Student: The target is a triacylglycerol lipase from Agaricomycetes: MTNNAYFKHGSLVGWYDLGGNWTNDHSIGYDPSTSGFRGHVFLSHDNKTAVLSIKGTSAIVFGGGATVWQDKLNDNLLFSCCCARVDWTWSTVCGCFRGGGMCDQRCVEKSLEEESLFYGIGINLYNNLTYMYPGAEIWVIGHSLGGSLASLIGTTFGAPVVAFEAPGEKMAAQRLHLPISAELSSYIAHVYNTADPIPAGACTGPSSICYQAGYALETRCHLGTAIVYDTLSQLHWSSNIRAHFISTIIDQMLDEDWSTKVKKSRKSRLPWPWSGAGEGEGGGDEDERVIEVPKSMPEEDCMECFDWEYGDFPEV

The starting design is a 67-residue minibinder: DFDDLFGPDGRRRARRALFSFQNPEQLHKLARGLAKGDDADELQKLLRDFRRRFRDALRDFRRFRRR

A model of the two together, with the target as the first chain:
Amino acid sequence: MTNNAYFKHGSLVGWYDLGGNWTNDHSIGYDPSTSGFRGHVFLSHDNKTAVLSIKGTSAIVFGGGATVWQDKLNDNLLFSCCCARVDWTWSTVCGCFRGGGMCDQRCVEKSLEEESLFYGIGINLYNNLTYMYPGAEIWVIGHSLGGSLASLIGTTFGAPVVAFEAPGEKMAAQRLHLPISAELSSYIAHVYNTADPIPAGACTGPSSICYQAGYALETRCHLGTAIVYDTLSQLHWSSNIRAHFISTIIDQMLDEDWSTKVKKSRKSRLPWPWSGAGEGEGGGDEDERVIEVPKSMPEEDCMECFDWEYGDFPEV
Amino acid sequence: DFDDLFGPDGRRRARRALFSFQNPEQLHKLARGLAKGDDADELQKLLRDFRRRFRDALRDFRRFRRR
Repeated sequence: MTNNAYFKHGSLVGWYDLGGNWTNDHSIGYDPSTSGFRGHVFLSHDNKTAVLSIKGTSAIVFGGGATVWQDKLNDNLLFSCCCARVDWTWSTVCGCFRGGGMCDQRCVEKSLEEESLFYGIGINLYNNLTYMYPGAEIWVIGHSLGGSLASLIGTTFGAPVVAFEAPGEKMAAQRLHLPISAELSSYIAHVYNTADPIPAGACTGPSSICYQAGYALETRCHLGTAIVYDTLSQLHWSSNIRAHFISTIIDQMLDEDWSTKVKKSRKSRLPWPWSGAGEGEGGGDEDERVIEVPKSMPEEDCMECFDWEYGDFPEV
Repeated sequence: DFDDLFGPDGRRRARRALFSFQNPEQLHKLARGLAKGDDADELQKLLRDFRRRFRDALRDFRRFRRR
């Protein structure tokens, strides 16, 4: 479902067939003349569940696509500390930077309300779906930008959300004055891994691929609850943008139970000369370490954008 | 004994909500199903289980917001 948002319905490459229990009832924005917001609505056969799957940033996943410009603008509005003012060489996406690390709070709030095109489209779409399917529960899901948009929509309407490898959306939700509460952990979930720099706000700095491509993905704090897979330490992945791809998540992170995944990785990395196949009965220190399934936890006391001061800073 | 924020029903509802998304094994299976979606029967079962728990949590949230 989440993967399919990157493809036109029935694409021979990349589309996962959902089988007979789900229909792709609607597709949004896959015509070239649209706003760049793309997604699918999947309806269960009993008509009691609908899933809105929202497309993420194509340039990060596929190196390009028809919505690259629109994706970049939405990413830079939502996930930057101040209007994509990364350094003095960057053109801003809003006029709220005041110099000296000061950002005008009312200015960024207005800019998100007026210029966050995909959030506005998502809100209107969700409303329309409640009228189209009045007996259905509507879930919102997405990857990357699409995941953060799903969370913002779900926070707005109290809808269940699962987001994959999403940039931190908490600051955007605060700027949009959304109803943030501890109850969001009951129906908003974030799924991401430690090797992906994007959810951590770590795809930054002049050497990063995000910076070089013009993406100001600076925020790291998420709404609701997060299940965080320690792919760096437990699977020995390196920090890499490939860990951001939904196909990598499907094929290499979520493909089996986590404990089984980690056990296979430990066997591959235990080159004991005399270990032999299966000699680890009862004894090895590393073989006896408890493999914990990642906890699902709210991101309490999360802090971000430390170099910025937000307040009432009118223009000179 | 002053821990009756929602009474016995409220405590039961809060526990169900936490179990929904706070249970990492169930969330892992749900995430696997929603990411790919090619096991339609498993996914539909998981969504029905979460849907029931979500309705209970949302009803309580909407009731408090109206007051």

How does it sit?

Tutor: Mainly on its second and third helices. The binder's Leu27, Leu30, Ala31 and Leu34 cover hydrophobic strand residues of the lipase, including Trp139, Phe164 and Ile227, while Leu43 and Leu47 meet the target's Trp22. All structures here, and all verdicts on whether binding rises, falls or holds, are computed rather than measured.

Student: What happens with p.His28Arg and p.Phe54Lys?

Tutor: Computed binding goes down. His28 hydrogen-bonds to the target's Tyr229, and Phe54 rests against its Pro160 and Tyr187. The variant has no reliable placement, so neither swap can be singled out.

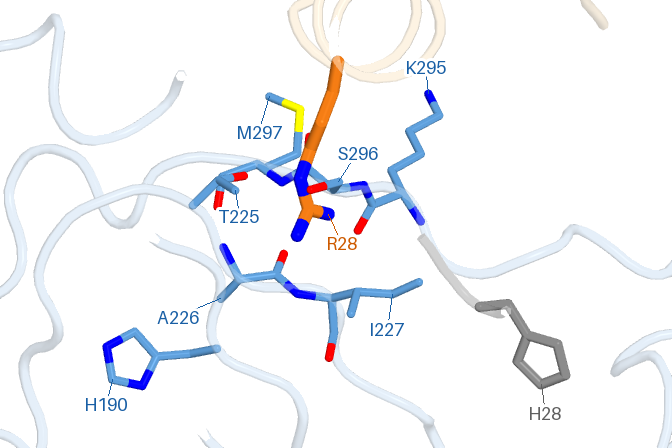
Here p.His28Arg is overlaid on the earlier pose near target Ile227 and Lys295, with old side chains gray, new ones orange and target residues blue. These views use one predicted model apiece and draw its polar contacts as dashes; the text counts only contacts that most of the models share.

Student: And p.Gln22Phe, p.Arg32Lys, p.Lys36Met and p.Ala57His?

Tutor: They rank far worse. In the incumbent, our best design so far, Arg32 hydrogen-bonds to the target's backbone at Leu254 and Asp255. Lysine may not reproduce that, but the variant's pose is too uncertain to tell.

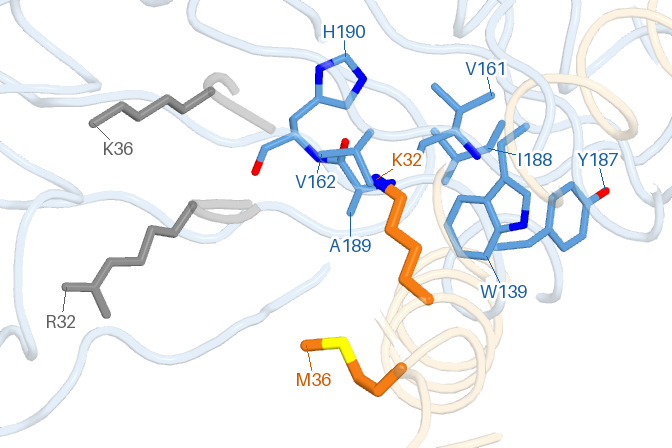
The swaps p.Lys36Met and p.Arg32Lys are overlaid on the earlier pose, with target Trp139 and Tyr187.

Student: How about p.Gln22Asn, p.Arg32Val, p.Gly37Ala and p.Arg51His?

Tutor: The predicted effect is negative. Gln22 and Gly37 only graze the lipase, while Arg51 leans on its Glu137. Valine cannot make Arg32's side-chain hydrogen bonds, a possible cause that the unresolved pose leaves open.

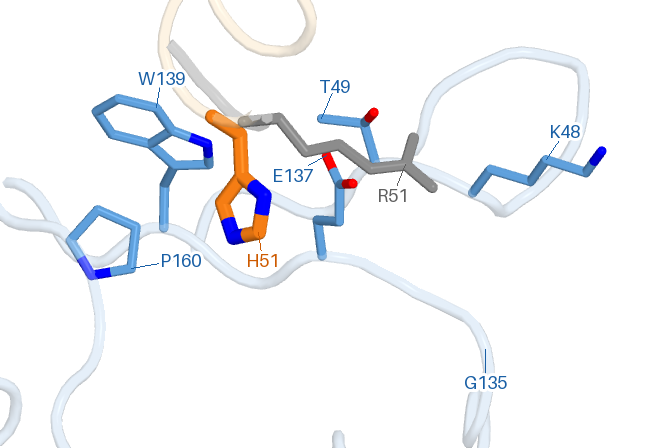
The swap p.Arg51His appears beside target Glu137 and Trp139.

Student: What of p.His28Arg, p.Arg55Glu, p.Leu58Glu and p.Phe61Val?

Tutor: This set is far inferior by the score. Arg55 forms a salt bridge with the target's Glu137, so glutamate could turn attraction into repulsion. That is inference, since no dependable pose emerges.

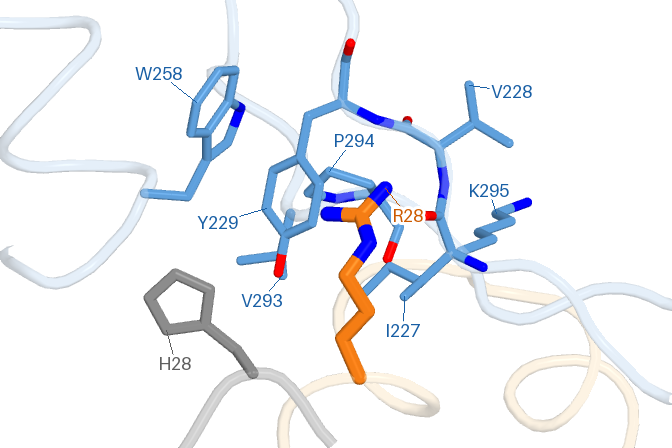
The swap p.His28Arg is overlaid on the earlier pose near target Tyr229 and Trp258.

Student: Suppose we take p.Gln22Met, p.Lys36Phe, p.Phe50Tyr and p.Ala57Gly.

Tutor: Computed binding goes down sharply. Lys36 lies against the target's Tyr16 and Ile250, and Phe50 against its Trp139. Glycine may also loosen the third helix, though the variant cannot be placed with confidence.

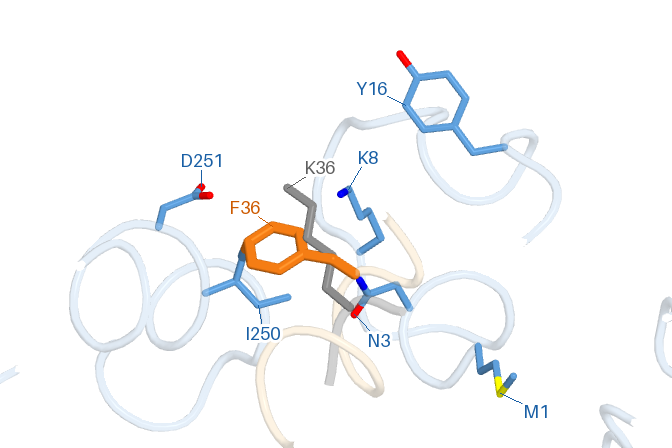
The swap p.Lys36Phe appears with target Tyr16 and Ile250.

Student: What do p.Phe21Trp and p.Ala57Leu do?

Tutor: The ranking is essentially unchanged. Trp21 adds hydrogen bonds to the target's backbone at Ser185 and Ser186, but gives up Phe21's packing on Trp139, Ile188 and Thr225, perhaps an even trade. Binder position 57 makes no lasting contact either way.

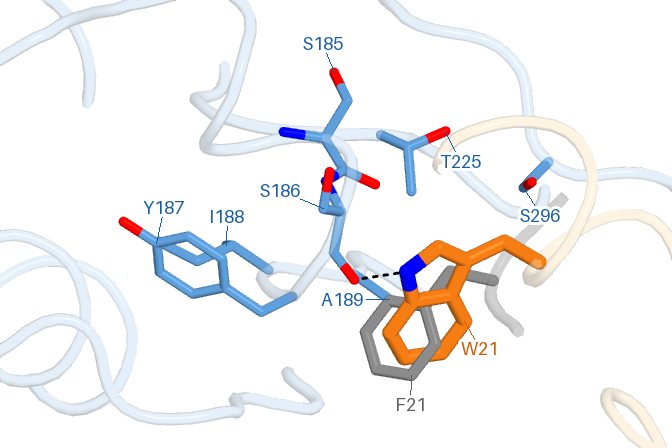
The swap p.Phe21Trp appears with target Ser185, Ser186 and Tyr187.

Student: And p.Lys36Arg, p.Asp38Leu, p.Ala40Val and p.Arg55Tyr?

Tutor: They are predicted to impair binding severely, leaving no trustworthy pose. Tyrosine cannot keep Arg55's salt bridge, and valine adds bulk where Ala40 meets the target's Asn21. Any of the swaps might contribute.

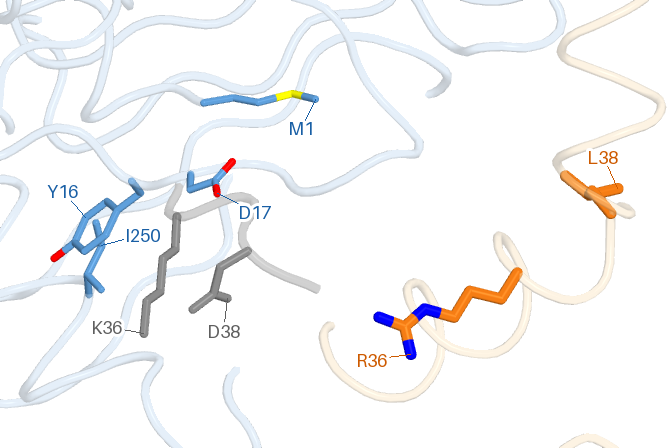
The swaps p.Asp38Leu and p.Lys36Arg are overlaid on the earlier pose near target Tyr16 and Asp17.

Student: What about p.Lys36Met with p.Ala57Val?

Tutor: The pair ranks far worse, and its placement is uncertain. Ala57 has no steady partner and tolerates leucine in the Trp21 variant, so suspicion falls on losing Lys36. However, valine also suits helices poorly.

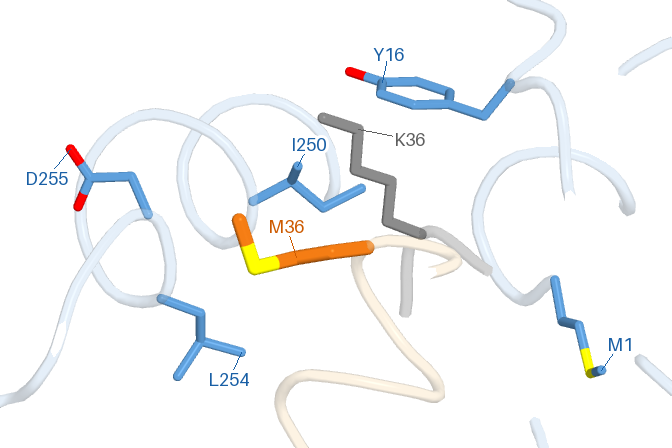
The swap p.Lys36Met appears with target Met1, Ile250 and Asp255.

Student: And p.Arg51His alone?

Tutor: Computed binding holds about level. Histidine keeps the contact with the target's Glu137 and adds Pro160, while the binder's Leu34 and Ala35 lose some hydrogen bonds to the target's N-terminal residues. The starting design remains the incumbent.

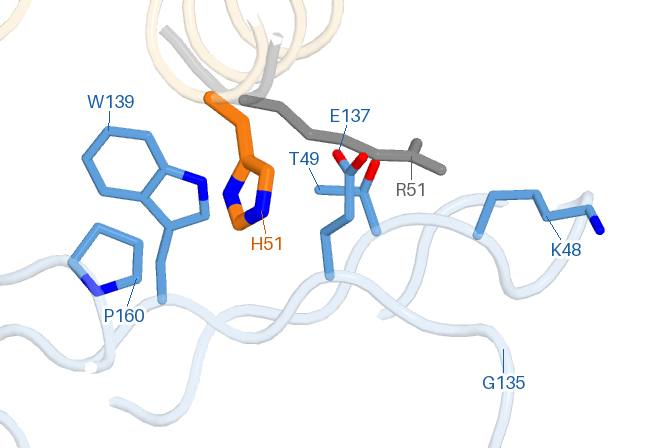
The swap p.Arg51His appears with target Glu137 and Pro160.

Student: What does p.Ser20Pro do?

Tutor: It is predicted to improve binding and becomes the incumbent. Neither residue touches the lipase steadily, so proline may act by stiffening the binder's loop. Elsewhere, Leu30 gains the target's Val162 and Arg51 its Trp139, while Phe61 leaves its Glu183.

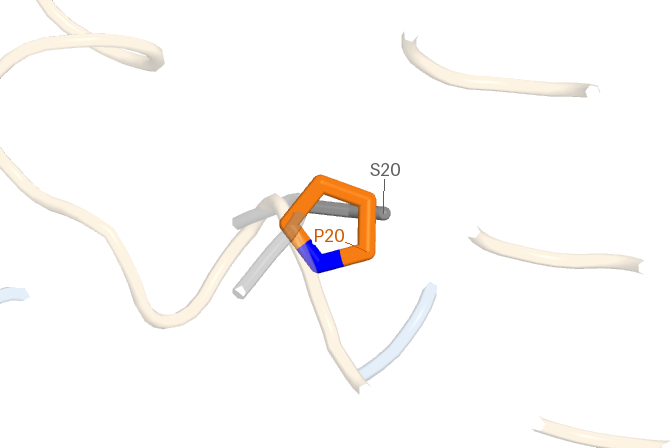
The swap p.Ser20Pro is shown, with no target residue close enough to draw.

Student: Building on that, p.His28Arg and p.Arg32Lys?

Tutor: The predicted effect is strongly negative. In this incumbent, Arg32 has a salt bridge to the target's Asp257 as well as its bonds to the backbone. Lysine keeps the charge but offers fewer hydrogen-bonding directions. Without a credible pose, blame stays unassigned.

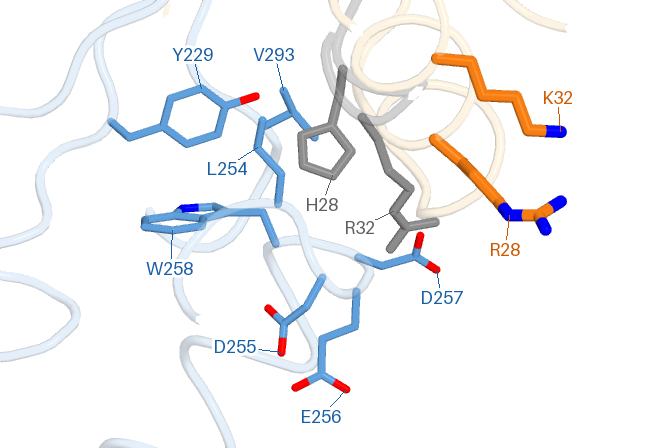
The swaps p.His28Arg and p.Arg32Lys are overlaid on the earlier pose near target Leu254 and Asp257.

Student: How do p.Leu47Met and p.Arg51His fare?

Tutor: They are superior by the score, and both are carried forward. Flexible Met47 keeps leucine's target partners, Trp22, Thr49 and Trp139. His51 trades the salt bridge with Glu137 for a hydrogen bond to Trp139. The binder's loop also rearranges: Arg16 and Ala17 gain the target's Ala182, while Phe21 loses packing. His51 alone is neutral in the starting design, but that doesn't prove methionine responsible.

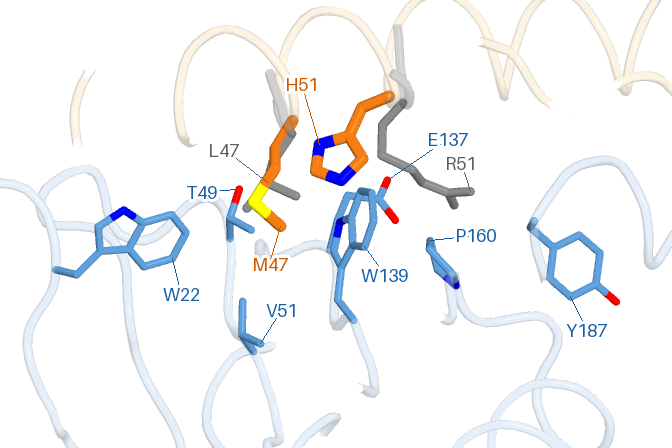
The swaps p.Arg51His and p.Leu47Met appear with target Trp22, Glu137 and Trp139.

Student: Then p.Arg16Tyr, p.Phe21Tyr, p.His28Arg and p.Phe54His?

Tutor: Computed binding goes up, making this the incumbent. The binder's Tyr16 keeps arginine's packing but drops its salt bridge to the target's Glu300; neighboring Arg15 now pairs with Glu300 and Asp301. Tyr21, like Phe21, only brushes the lipase. Arg28 gives up the target's Tyr229 and hydrogen-bonds to its backbone at Leu254 and Glu256, an acidic stretch that plausibly suits a cation. His54 still packs on the target's Ser186 and Tyr187, adding a hydrogen bond to Ser186. Arg28 also occurs in losing steps, so context seems to matter.

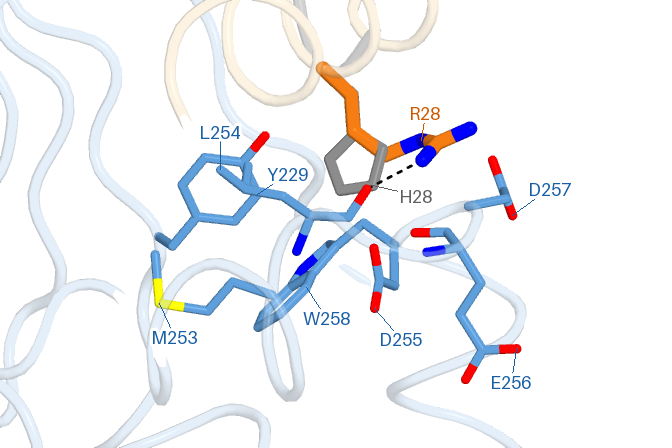
The swap p.His28Arg appears with target Leu254, Glu256 and Asp257.

Student: What about p.Pro24Leu, p.Leu27Arg, p.Arg32His and p.Asp41Asn?

Tutor: These rank far worse, with no convincing pose. Pro24, Leu27 and Arg32 rest on the target's Val293, Ile227 and Leu254, respectively, and Asp41 hydrogen-bonds to its Asn21. Putting a charge against Ile227 is one plausible cost.

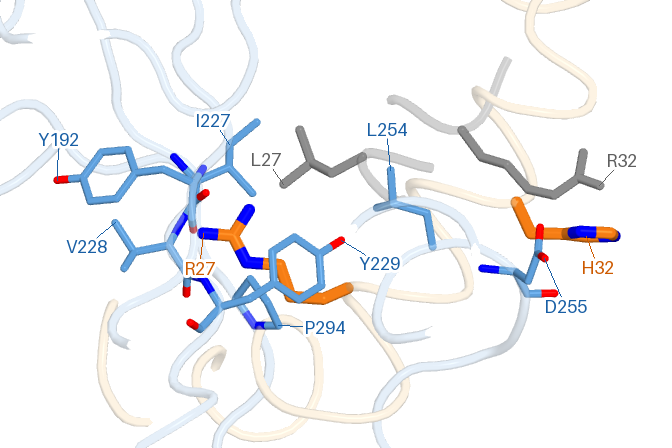
The swaps p.Leu27Arg and p.Arg32His are overlaid on the earlier pose near target Ile227 and Leu254.

Student: And p.Leu27Ile?

Tutor: It is predicted to impair binding greatly. Both side chains touch the target's Ile227, and His51 even gains a hydrogen bond to its Glu137, so the contacts don't explain the drop. Isoleucine's branching near the backbone may fit this helix poorly.

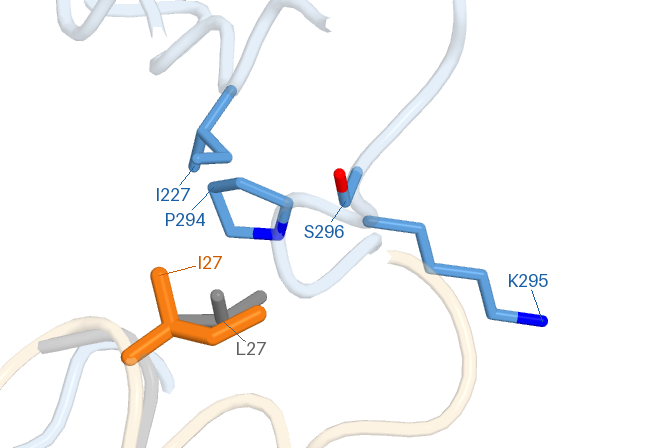
The swap p.Leu27Ile appears with target Ile227 and Pro294.

Student: How about p.Ala40Pro and p.Asp41Glu?

Tutor: Computed binding goes far down, and the pose shifts. Pro40 adds the target's Trp22 and Ser44 to alanine's contact with Asn21, but the longer Glu41 loses aspartate's hydrogen bond to Asn21. The binder's Arg15 and Tyr16 also lose contacts, which gains elsewhere apparently don't offset.

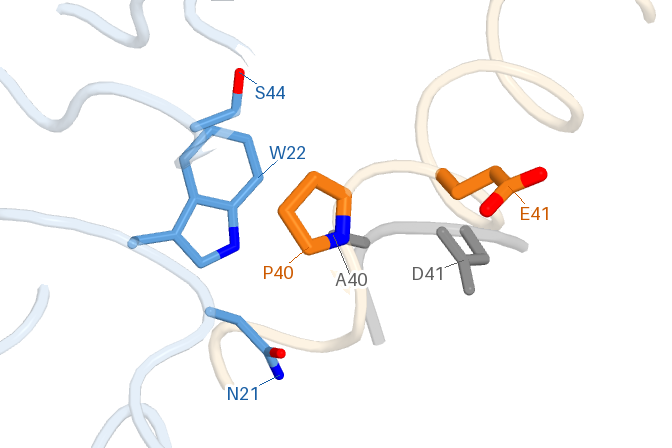
The swaps p.Ala40Pro and p.Asp41Glu appear near target Asn21 and Trp22, with the old binder overlaid on the new pose.

Student: Which design is best overall?

Tutor: The one carrying p.Arg16Tyr, p.Ser20Pro, p.Phe21Tyr, p.His28Arg, p.Leu47Met, p.Arg51His and p.Phe54His. It ranks far better than the start, with a confidently predicted interface.

Its sequence is: DFDDLFGPDGRRRARYALFPYQNPEQLRKLARGLAKGDDADELQKLMRDFHRRHRDALRDFRRFRRR

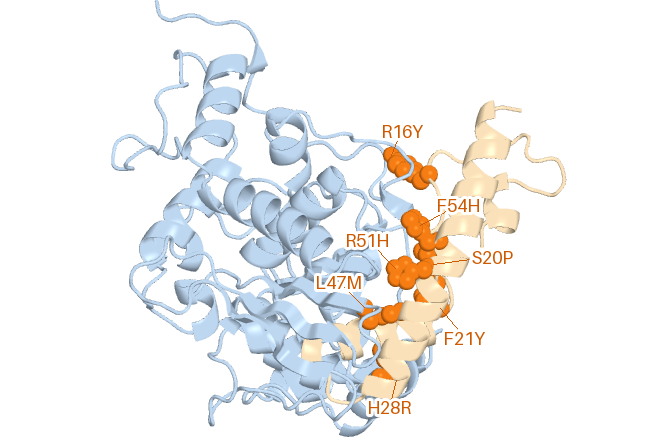
The whole final complex shows the target in pale blue, the binder in pale orange and side chains that differ from the start as orange spheres.

Student: So what does this target want from a binder?

Tutor: The predictions favor a hydrophobic core: leucine at binder positions 27, 30 and 34 and alanine at 31 and 35, covering the target's Trp139, Phe164, Ile227 and Ile250, with Leu43, Met47 and Phe50 against its Trp22 or Trp139. In the binder's loop they favor proline at 20, with Phe19 on the target's Tyr187.

Around that core, the best model uses polar side chains: Arg15, Arg28 and Arg62 by acidic target residues, Asp41 bonded to the target's Asn21, and histidines at 51 and 54 bonded to its Trp139 and Ser186.

The predictions argue against isoleucine at 27, and against Pro40 combined with Glu41. Every variant replacing Arg32, Lys36 or Arg55 also ranks worse, though always with other swaps present, so keeping those residues is a precaution.